# Side-chain changes in a minibinder against a Pseudonocardia MarR-type protein

The target is a helix-turn-helix MarR-type domain-containing protein from Pseudonocardia, and the sequence used may represent one domain of it. Its site combines a hydrophobic stretch near the C-terminus with a histidine- and leucine-bearing patch and several arginines. The binder has 88 residues and meets this surface with two helices.

Target sequence: MLSLIRVLGSLERQLTQHLESVLATEGLNIDQWRVLELLADGVGLPMSRIAHHLLVPGATLTKIVDRLTDASLVYRRVDQADRRRVLVLLGDRGQLVYHRLSPMARRVEREFLVEIGVDPKMMYQILGQVAKARLLQPRA

Starting binder: PSPSNLALALVLLLVIAYFEKKKRYFQRTARESAAAYAQRRRENGEGEEAERDARDEREDRREYRDEIAGSERAIALLRGYLRQALAS

Predicted starting complex, target first:
């Protein structure tokens, strides 16, 4: 009898393995990519918000962000509104790397959806509607 | 339902599970945060530090509330799509 944990883990690994090979062209792993992805659309996020979004302990995130800082992809800045708070931002090189990798990562994801029989257009439409439902829409 | 709709339903269930986990995570985090701030109030009394803590707690509560509500909205929408996929 198949184990559900084994089946789901194998599917997740298949998707992430292809993505990891794409990310490796820039020396990144999945956890680093997830941080870049969170930072790509914003003006920066506090460490606590990033850790909550990734569902990882703060110490684990510090290690990831330190590696990204060493690679000059992100930087830390003191929050002007609250000098006790440190924001993490995507730097210029991080922006370039993100924009180069993002379409490749999306292609990997699209190919996986096709392989398992899901129409990518339908899936992305649904995910887009979910994203809108989660957040207040931006003002025009 | 068609094989394509069954595949979609499976992926939708996984996404629902993701948001359920995210919701539970922030519900737990909100409780732990409230307890931590309550302890700080007992230790600090009044003054500038207490006022900064109160502001910090309000900001944290807002973040957790927004994440929980956003996850709930996502789940409700996904369940609608799931019903559509299984009905066809």
């Amino acid at each position: 009898m198949l184990s559900l944990i084994r089946v789901l883990g194998s599917l997740e690994r298949q998707l992430t393995q292809h993505l990891e090979s794409v990310l490796a062209t820039e020396g990144l792993n999945i956890d680093q990519w997830r941080v870049l992805e969170l930072l790509a659309d914003g003006v920066g996020l506090p460490m606590s918000r990033i850790a909550h979004h990734l569902l990882v302990p703060g110490a684990t995130l510090t290690k990831i962000v330190d590696r990204l800082t060493d690679a000059s992809l992100v930087y830390r800045r003191v929050d002007q509104a609250d000098r006790r708070r440190v924001l993490v931002l995507l730097g210029d090189r991080g922006q370039l790397v993100y924009h180069r990798l993002s379409p490749m990562a999306r292609r990997v994801e699209r190919e996986f959806l096709v392989e398992i029989g899901v129409d990518p257009k339908m899936m992305y439409q649904i995910l887009g509607q979910v994203a809108k439902a989660r957040l207040l829409q931006p003002r025009a | 339902p068609s094989p394509s709709n069954l595949a979609l339903a499976l992926v939708l269930l996984l996404v629902i599970a993701y948001f359920e986990k995210k919701k539970r995570y922030f519900q737990r985090t909100a409780r732990e945060s409230a307890a931590a701030y309550a302890q700080r109030r007992r230790e600090n009394g009044e003054g500038e530090e207490a006022e900064r803590d109160a502001r910090d707690e309000r900001e944290d509560r807002r973040e957790y509330r927004d994440e929980i509500a956003g996850s709930e909205r996502a789940i409700a929408l996904l369940r609608g799509y799931l019903r559509q996929a299984l009905a066809s």

Every structure and binding outcome described here is computed, and none is measured. Each variant is compared with the template, the best design up to that point, and its changes carry forward only if it becomes the new template.

## p.Asp53Phe + p.Glu67Phe

The variant p.Asp53Phe + p.Glu67Phe scores below the starting design. Binder position 53 has no stable contact with either side chain. Binder Glu67 forms a salt bridge with target Arg134, whereas Phe67 finds no lasting partner, so the lost charge pair is the likelier cost.

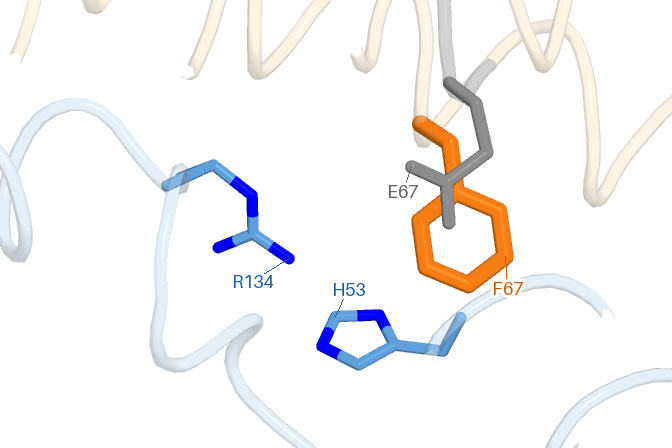
Binder p.Glu67Phe, with the old side chain in gray, the new one in orange, and target His53 and Arg134 in blue. In every panel, a dashed line is a polar contact in that particular model; some don't hold up in repeat predictions, and the text doesn't count them.

## p.Leu8Asp + p.Tyr81His

With p.Leu8Asp + p.Tyr81His, predicted affinity decreases sharply. Binder Leu8 rests against target Met122 and Ile126; aspartate gives up the latter and hydrogen-bonds to the backbone of target Asp119. Binder His81 retains the tyrosine's contact with target Ile126 and adds a hydrogen bond to target Gln129. The new polar bonds apparently do not repay the loss of hydrophobic surface.

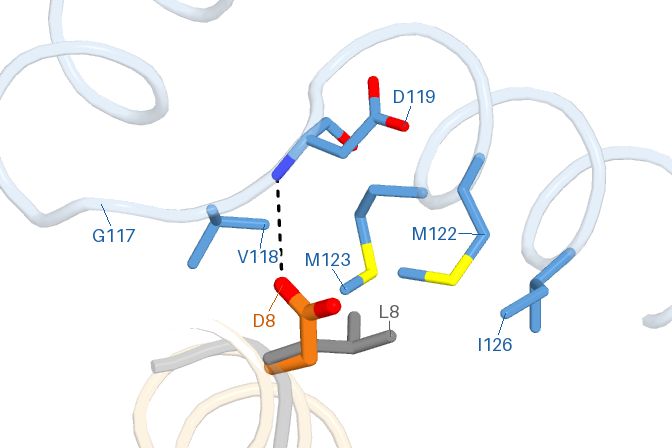
Binder p.Leu8Asp near target Asp119, Met122 and Ile126.

## p.Tyr64Phe + p.Arg73Gln + p.Tyr81Asp

The combination p.Tyr64Phe + p.Arg73Gln + p.Tyr81Asp is predicted to be severely damaging. In the template, binder Tyr64 meets target His52, binder Arg73 hydrogen-bonds to the backbone of target Ala133 and Arg134, and binder Tyr81 covers target Ile126. The variant cannot be placed reliably on the target, so its new contacts are unknown.

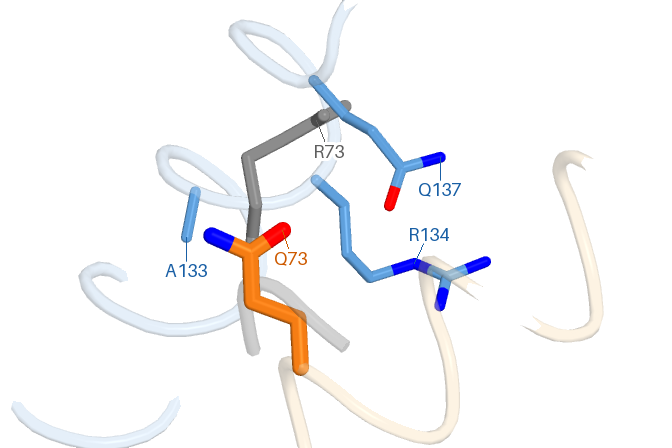
Binder p.Arg73Gln with target Ala133, Arg134 and Gln137.

## p.Val15Ile + p.Phe26Leu + p.Ala74Thr

The variant p.Val15Ile + p.Phe26Leu + p.Ala74Thr is far inferior by the score. Originally, binder Val15 grazes target Met123 and Leu127, binder Phe26 contacts target His52, and binder Ala74 lies against target Arg134. Added bulk at positions 15 and 74 could crowd the interface, but no dependable model of this complex emerges to test the idea.

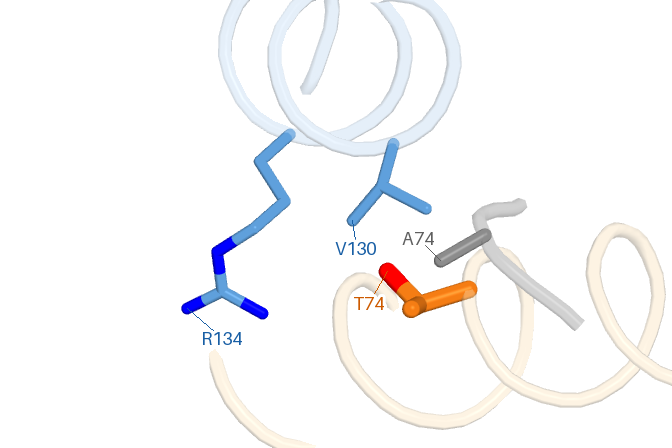
Binder p.Ala74Thr with target Val130 and Arg134.

## p.Ala17Arg + p.Ala36Ser

The pair p.Ala17Arg + p.Ala36Ser is predicted to improve binding and enters the template. Neither alanine, both in the binder's first helix, has a stable target contact, and nor does Ser36. The long, positive Arg17, however, reaches target Glu12 to form a salt bridge. Binder Leu8, Leu13 and Lys21 also gain contacts with target Val118, Leu8 and Leu55, respectively. Closer engagement of the target's N-terminal helix plausibly explains the gain, although neither change is tested alone.

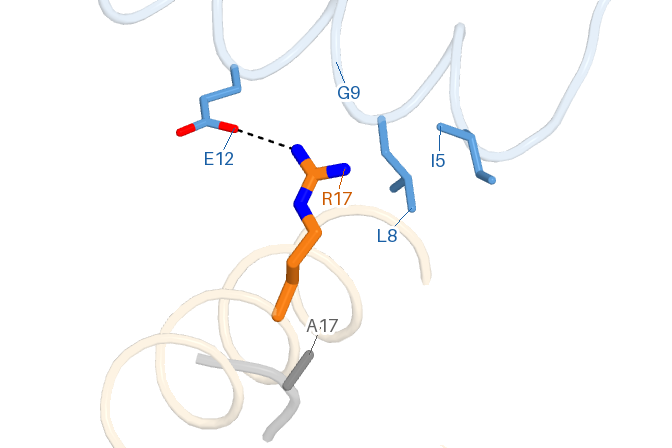
Binder p.Ala17Arg near target Leu8 and Glu12.

## p.Arg17Leu + p.Tyr18Lys + p.Gly70Asn

Introducing p.Arg17Leu + p.Tyr18Lys + p.Gly70Asn is predicted to impair binding. Binder Leu17 loses the salt bridge and only brushes target Leu8. Binder Lys18 takes over the pairing with target Glu12 but abandons the tyrosine's contact with target Leu55, while binder Asn70 meets target Arg134 more fully than glycine. Binder Tyr25 also loses its hydrogen bond to the backbone of target Ala51. Relocating the salt bridge seems not to offset the weakened contacts around target Leu55.

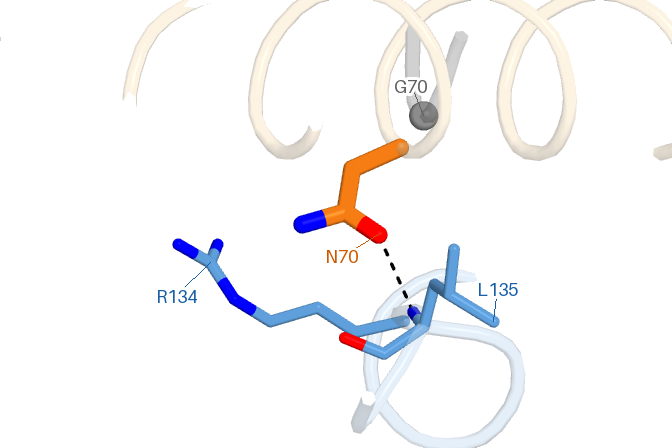
Binder p.Gly70Asn beside target Arg134 and Leu135.

## p.Ala7Phe + p.Leu14Phe + p.Tyr81Arg

The variant p.Ala7Phe + p.Leu14Phe + p.Tyr81Arg scores far below the template. Binder Phe7 presses on target Ile116, which alanine scarcely reaches. Binder Phe14 exchanges the leucine's hydrophobic partner, target Leu8, for the charged target Glu12. Binder Arg81 stays on target Ile126 and hydrogen-bonds to target Gln129. Poorer matching of nonpolar surfaces at positions 14 and 81 may outweigh the additions.

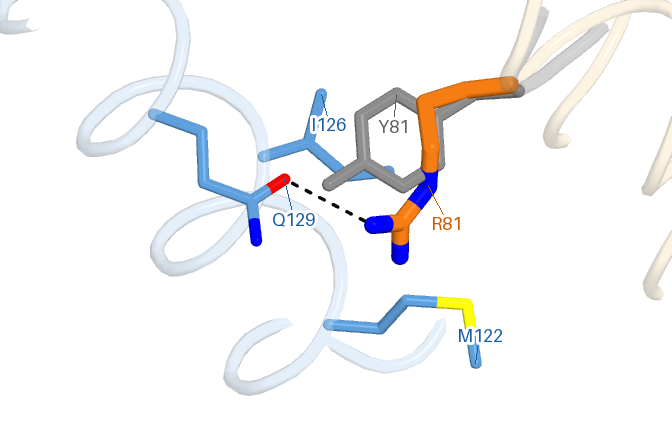
Binder p.Tyr81Arg with target Met122, Ile126 and Gln129.

## p.Arg17Ala + p.Lys22Ala

The pair p.Arg17Ala + p.Lys22Ala is predicted to be tolerated, scoring about level with the template, which is retained. Binder Ala17 cannot pair with target Glu12. Binder Ala22 keeps the lysine's contact with target Leu55 while removing a positive charge near target Arg134. A lost attraction and a relieved repulsion may cancel, though both could simply be small.

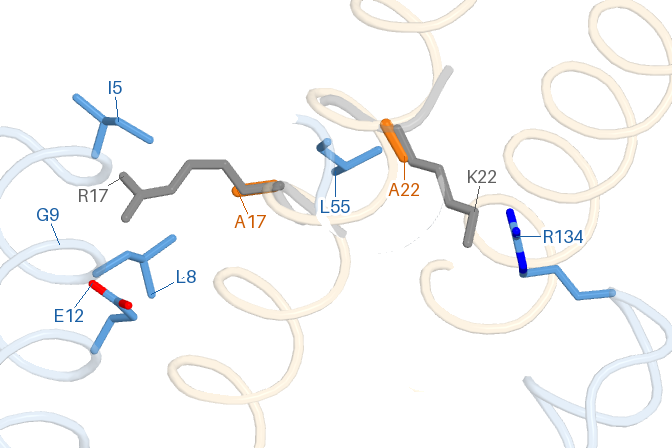
Binder p.Arg17Ala + p.Lys22Ala with target Glu12, Leu55 and Arg134.

## p.Leu13Ile + p.Lys22Phe

For p.Leu13Ile + p.Lys22Phe, predicted affinity decreases. Binder Ile13 retains little of the leucine's contact with target Leu8. Binder Phe22 removes the charge near target Arg134 and lies against target His53 and Leu55, but binder Tyr25 loses its hydrogen bonds to the backbone of target Ala51 and Val56. The large ring may displace this tyrosine, one helical turn away.

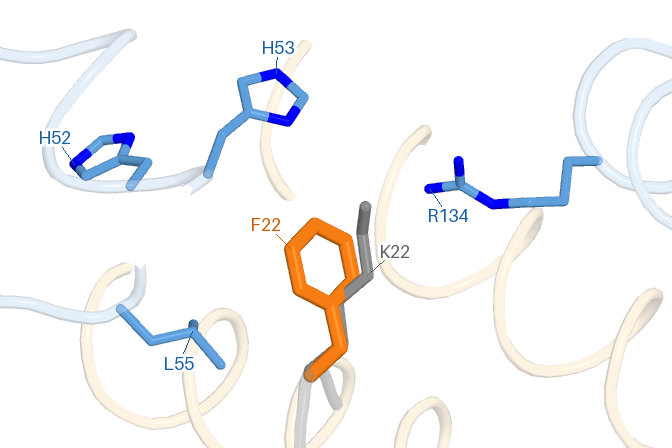
Binder p.Lys22Phe among target His52, His53, Leu55 and Arg134.

## p.Leu12Phe + p.Glu67Arg

The variant p.Leu12Phe + p.Glu67Arg is inferior by the score. Binder Phe12 keeps the leucine's contact with target Ile126 and extends to target Met123. Reversing the charge at binder position 67 breaks the salt bridge with target Arg134 and sets a positive group near target Arg49, which probably costs more than any gain in packing.

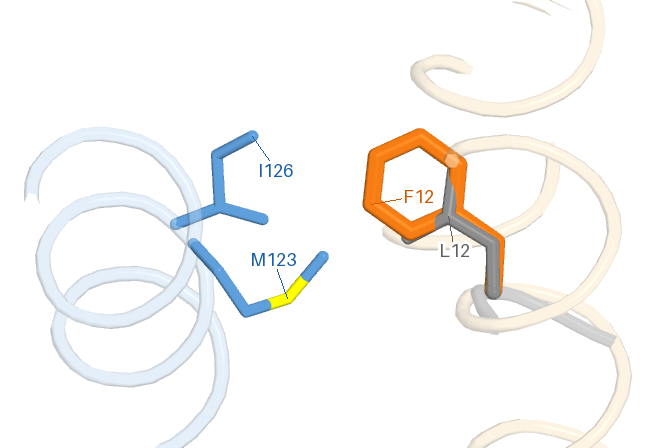
Binder p.Leu12Phe with target Met123 and Ile126.

## p.Arg17Asn + p.Phe26Leu + p.Arg73Phe

Together, p.Arg17Asn + p.Phe26Leu + p.Arg73Phe are predicted to impair binding greatly. Binder Asn17 loses the link to target Glu12, while binder Leu26 still contacts target His52. Binder Phe73 remains on target Ala133 but cannot reproduce the arginine's hydrogen bonds to the backbone of target Ala133, Arg134 and Leu136. The salt bridge from binder Glu67 also disappears, suggesting a cumulative loss of polar anchors.

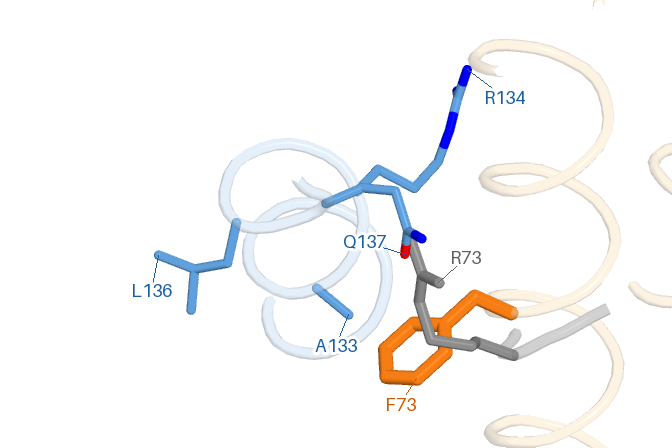
Binder p.Arg73Phe near target Ala133, Arg134 and Leu136.

## p.Arg17Lys + p.Lys22Ala + p.Arg58Glu

The combination p.Arg17Lys + p.Lys22Ala + p.Arg58Glu is predicted to be advantageous and becomes the template. Binder Lys17 preserves the salt bridge with target Glu12, and binder Ala22 stays on target Leu55 without repelling target Arg134. Binder Phe26 now also reaches target Leu55. Set beside p.Arg17Ala + p.Lys22Ala, this suggests that relieving the repulsion pays when the salt bridge is kept. Binder position 58 has no stable target contact before or after, although an indirect contribution remains possible.

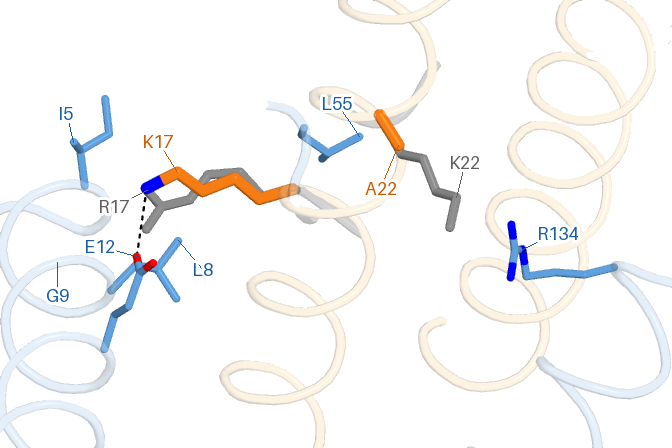
Binder p.Arg17Lys + p.Lys22Ala with target Glu12, Leu55 and Arg134.

## p.Ala7Glu + p.Lys21Trp

The variant p.Ala7Glu + p.Lys21Trp scores far below the new template. Binder Ala7 sits at the edge of target Ile116 and Val118, and binder Lys21 lies along target Leu55. A carboxylate may suit the former, nonpolar setting poorly, and an indole may crowd the latter, but the variant's placement is too uncertain to establish either.

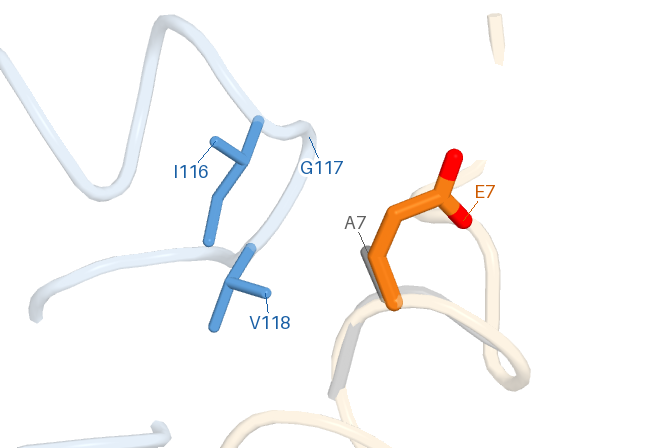
Binder p.Ala7Glu with target Ile116, Gly117 and Val118.

## p.Lys21Arg + p.Phe26His + p.Tyr64Leu

With p.Lys21Arg + p.Phe26His + p.Tyr64Leu, predicted affinity decreases. Binder Arg21 loses contact with target Leu55. Binder His26 trades packing against target His52 and Leu55 for a hydrogen bond to the backbone of the former, which binder Leu64 still touches. Reduced coverage of target Leu55 may contribute, as may the separation of binder Leu10 from target Leu8 and Leu11.

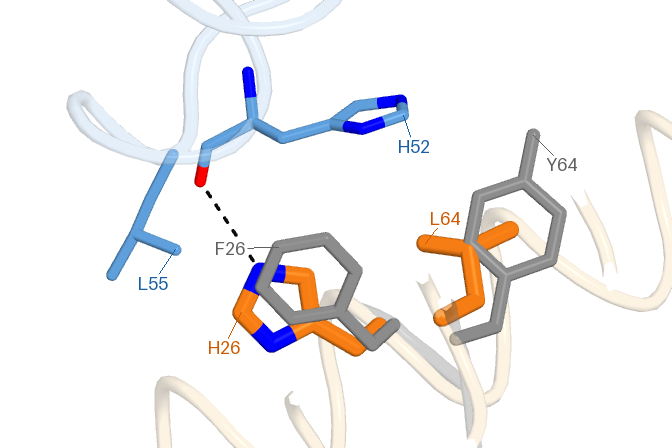
Binder p.Phe26His + p.Tyr64Leu beside target His52 and Leu55.

## p.Phe26Ile + p.Asp56Ser + p.Tyr64Ile

The set p.Phe26Ile + p.Asp56Ser + p.Tyr64Ile is predicted to be strongly damaging. Binder Ile26 keeps target His52 but loses target Leu55, and binder Ile64 no longer holds target His52. Binder Ser56 reduces a salt bridge with target Arg84 to a hydrogen bond. Binder Glu67 gains a salt bridge with target Arg49, but binder Lys17 loses its own. Branched aliphatic side chains appear to be poor substitutes for these rings, though their effect is not isolated.

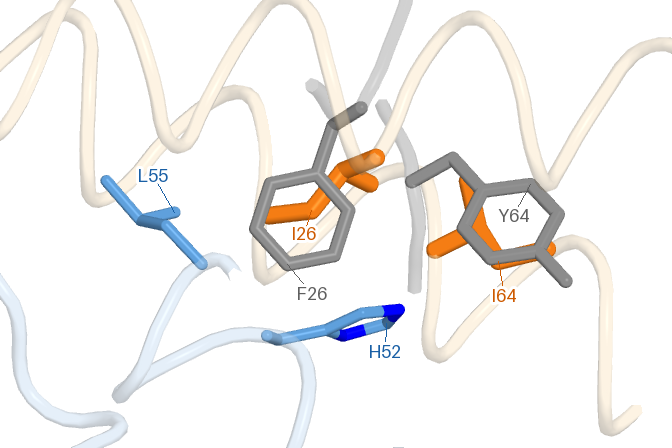
Binder p.Phe26Ile + p.Tyr64Ile beside target His52 and Leu55.

## p.Ser4Asn + p.Ala22Trp + p.Glu63Gln

The variant p.Ser4Asn + p.Ala22Trp + p.Glu63Gln is far inferior by the score. Binder Asn4 touches target Gly117 without the serine's backbone hydrogen bond. Binder Trp22 contacts target His53 instead of Leu55. Binder Gln63 forfeits the glutamate's salt bridge with target Arg49 and its hydrogen bond to target His52. Each change removes an interaction, so the cost may be shared.

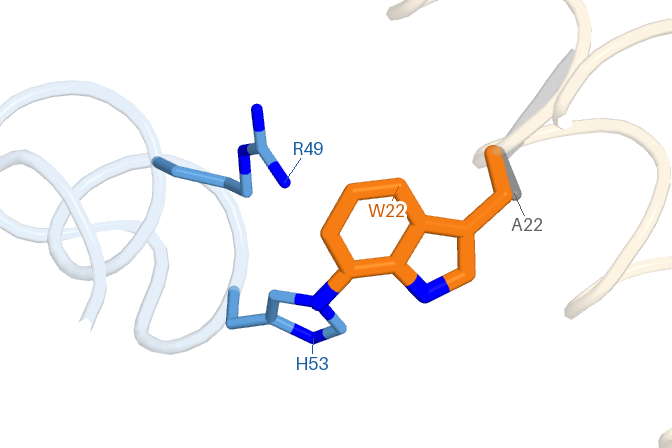
Binder p.Ala22Trp near target Arg49 and His53, with the old binder superimposed on the new pose.

## p.Leu14Val + p.Tyr25Met + p.Tyr81Ile

On introducing p.Leu14Val + p.Tyr25Met + p.Tyr81Ile, predicted affinity decreases steeply. Binder Val14 and Ile81 retain their predecessors' partners. Binder Met25 keeps only target Leu55, losing the tyrosine's packing against target His52 and Val56 and its hydrogen bonds to the backbone of target Ala51 and Val56. The missing ring and hydroxyl offer the most visible explanation.

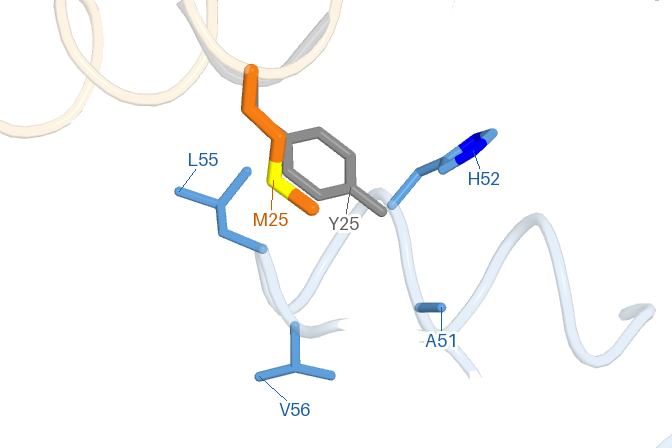
Binder p.Tyr25Met with target Ala51, His52, Leu55 and Val56.

## p.Leu8Phe + p.Tyr18Trp + p.Ala22Leu

The variant p.Leu8Phe + p.Tyr18Trp + p.Ala22Leu scores far below the template. Binder Phe8 extends from target Val118 to target Met122, Met123 and Ile126, and binder Trp18 and Leu22 both remain on target Leu55. Binder Tyr25, however, loses its backbone hydrogen bonds and its contact with target Val56. The extra bulk seems to add packing at the expense of this tyrosine's fit.

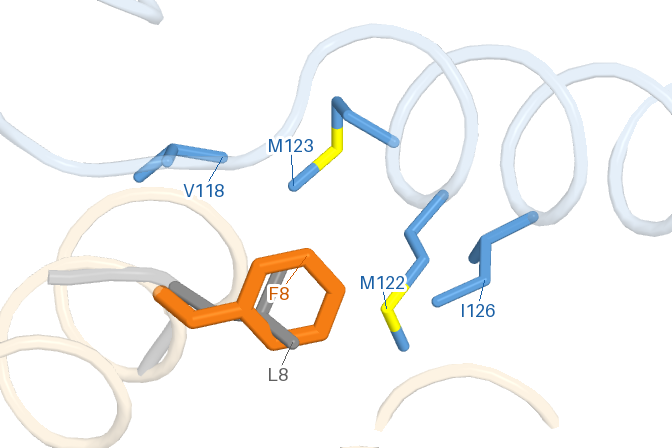
Binder p.Leu8Phe among target Val118, Met122, Met123 and Ile126.

## p.Leu14Gln + p.Ala22Leu

The pair p.Leu14Gln + p.Ala22Leu is predicted to impair binding severely. Binder Gln14 keeps target Leu8 but leaves target Glu12, which also loses its salt bridge with binder Lys17. Binder Leu22 only skims target His52, Leu55 and Arg134, and binder Tyr25 loses its bond to target Ala51. That a larger residue makes less contact with target Leu55 suggests a shift in the first helix's seating.

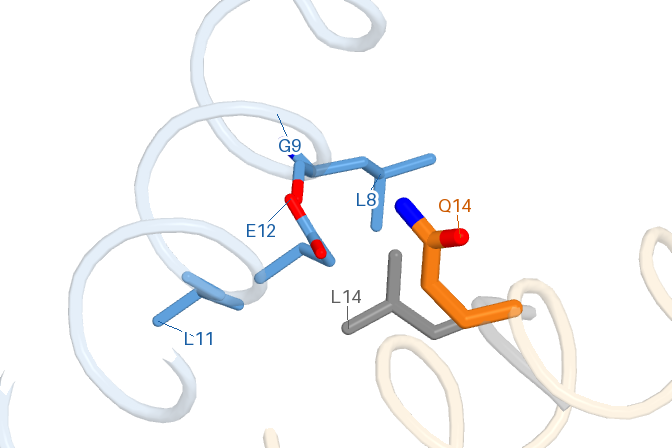
Binder p.Leu14Gln near target Leu8, Leu11 and Glu12.

## p.Ala17Lys + p.Lys22Ala + p.Ala36Ser + p.Arg58Glu

The best design overall carries p.Ala17Lys + p.Lys22Ala + p.Ala36Ser + p.Arg58Glu relative to the starting binder. It is far superior to that binder by the score, and its interface is predicted with confidence.

Final binder: PSPSNLALALVLLLVIKYFEKAKRYFQRTARESAASYAQRRRENGEGEEAERDARDEEEDRREYRDEIAGSERAIALLRGYLRQALAS

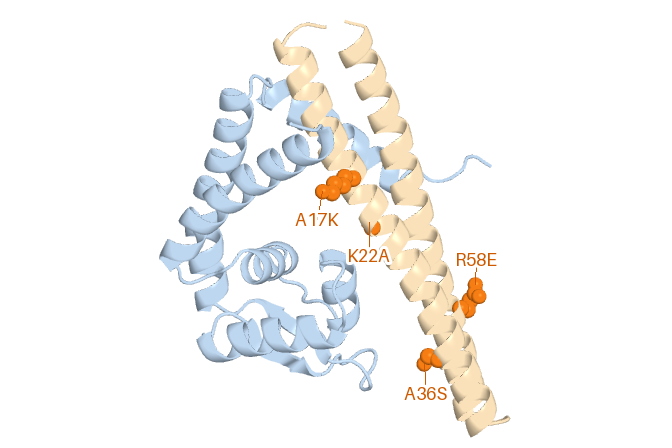
The final complex, with the target in pale blue, the binder in pale orange and the side chains that differ from the start as orange spheres.

## What the predictions favor against this target

Because every variant combines changes, preferences at single positions are inferences. The predictions favor aliphatic side chains along the binder's first helix: Leu10, Leu13 and Leu14 around target Leu8, and binder Leu8, Val11, Leu12 and Val15 against target Val118, Met123, Ile126 and Leu127. Binder Phe19, Leu77, Leu78 and Tyr81 extend this surface over target Ile126 and Val130. Around target His52 and Leu55, aromatic residues are favored at binder positions 18, 25, 26 and 64, especially Tyr25 with its hydrogen bonds to the target backbone. A small, neutral residue suits neighboring binder position 22.

The favored charges complement the target: lysine or arginine at binder position 17 for target Glu12, and acids at binder positions 56, 63 and 67 for target Arg84, Arg49 and Arg134, respectively. Binder Arg73 supplies hydrogen bonds to the backbone at the end of the target's C-terminal helix.

The predictions disfavor binders that put bulk or positive charge at position 22, introduce polar residues into the hydrophobic face, remove the interfacial acids, or replace Tyr25, Phe26 or Tyr81. They also give no reward for extra contacts from larger side chains when existing hydrogen bonds and salt bridges are lost in exchange.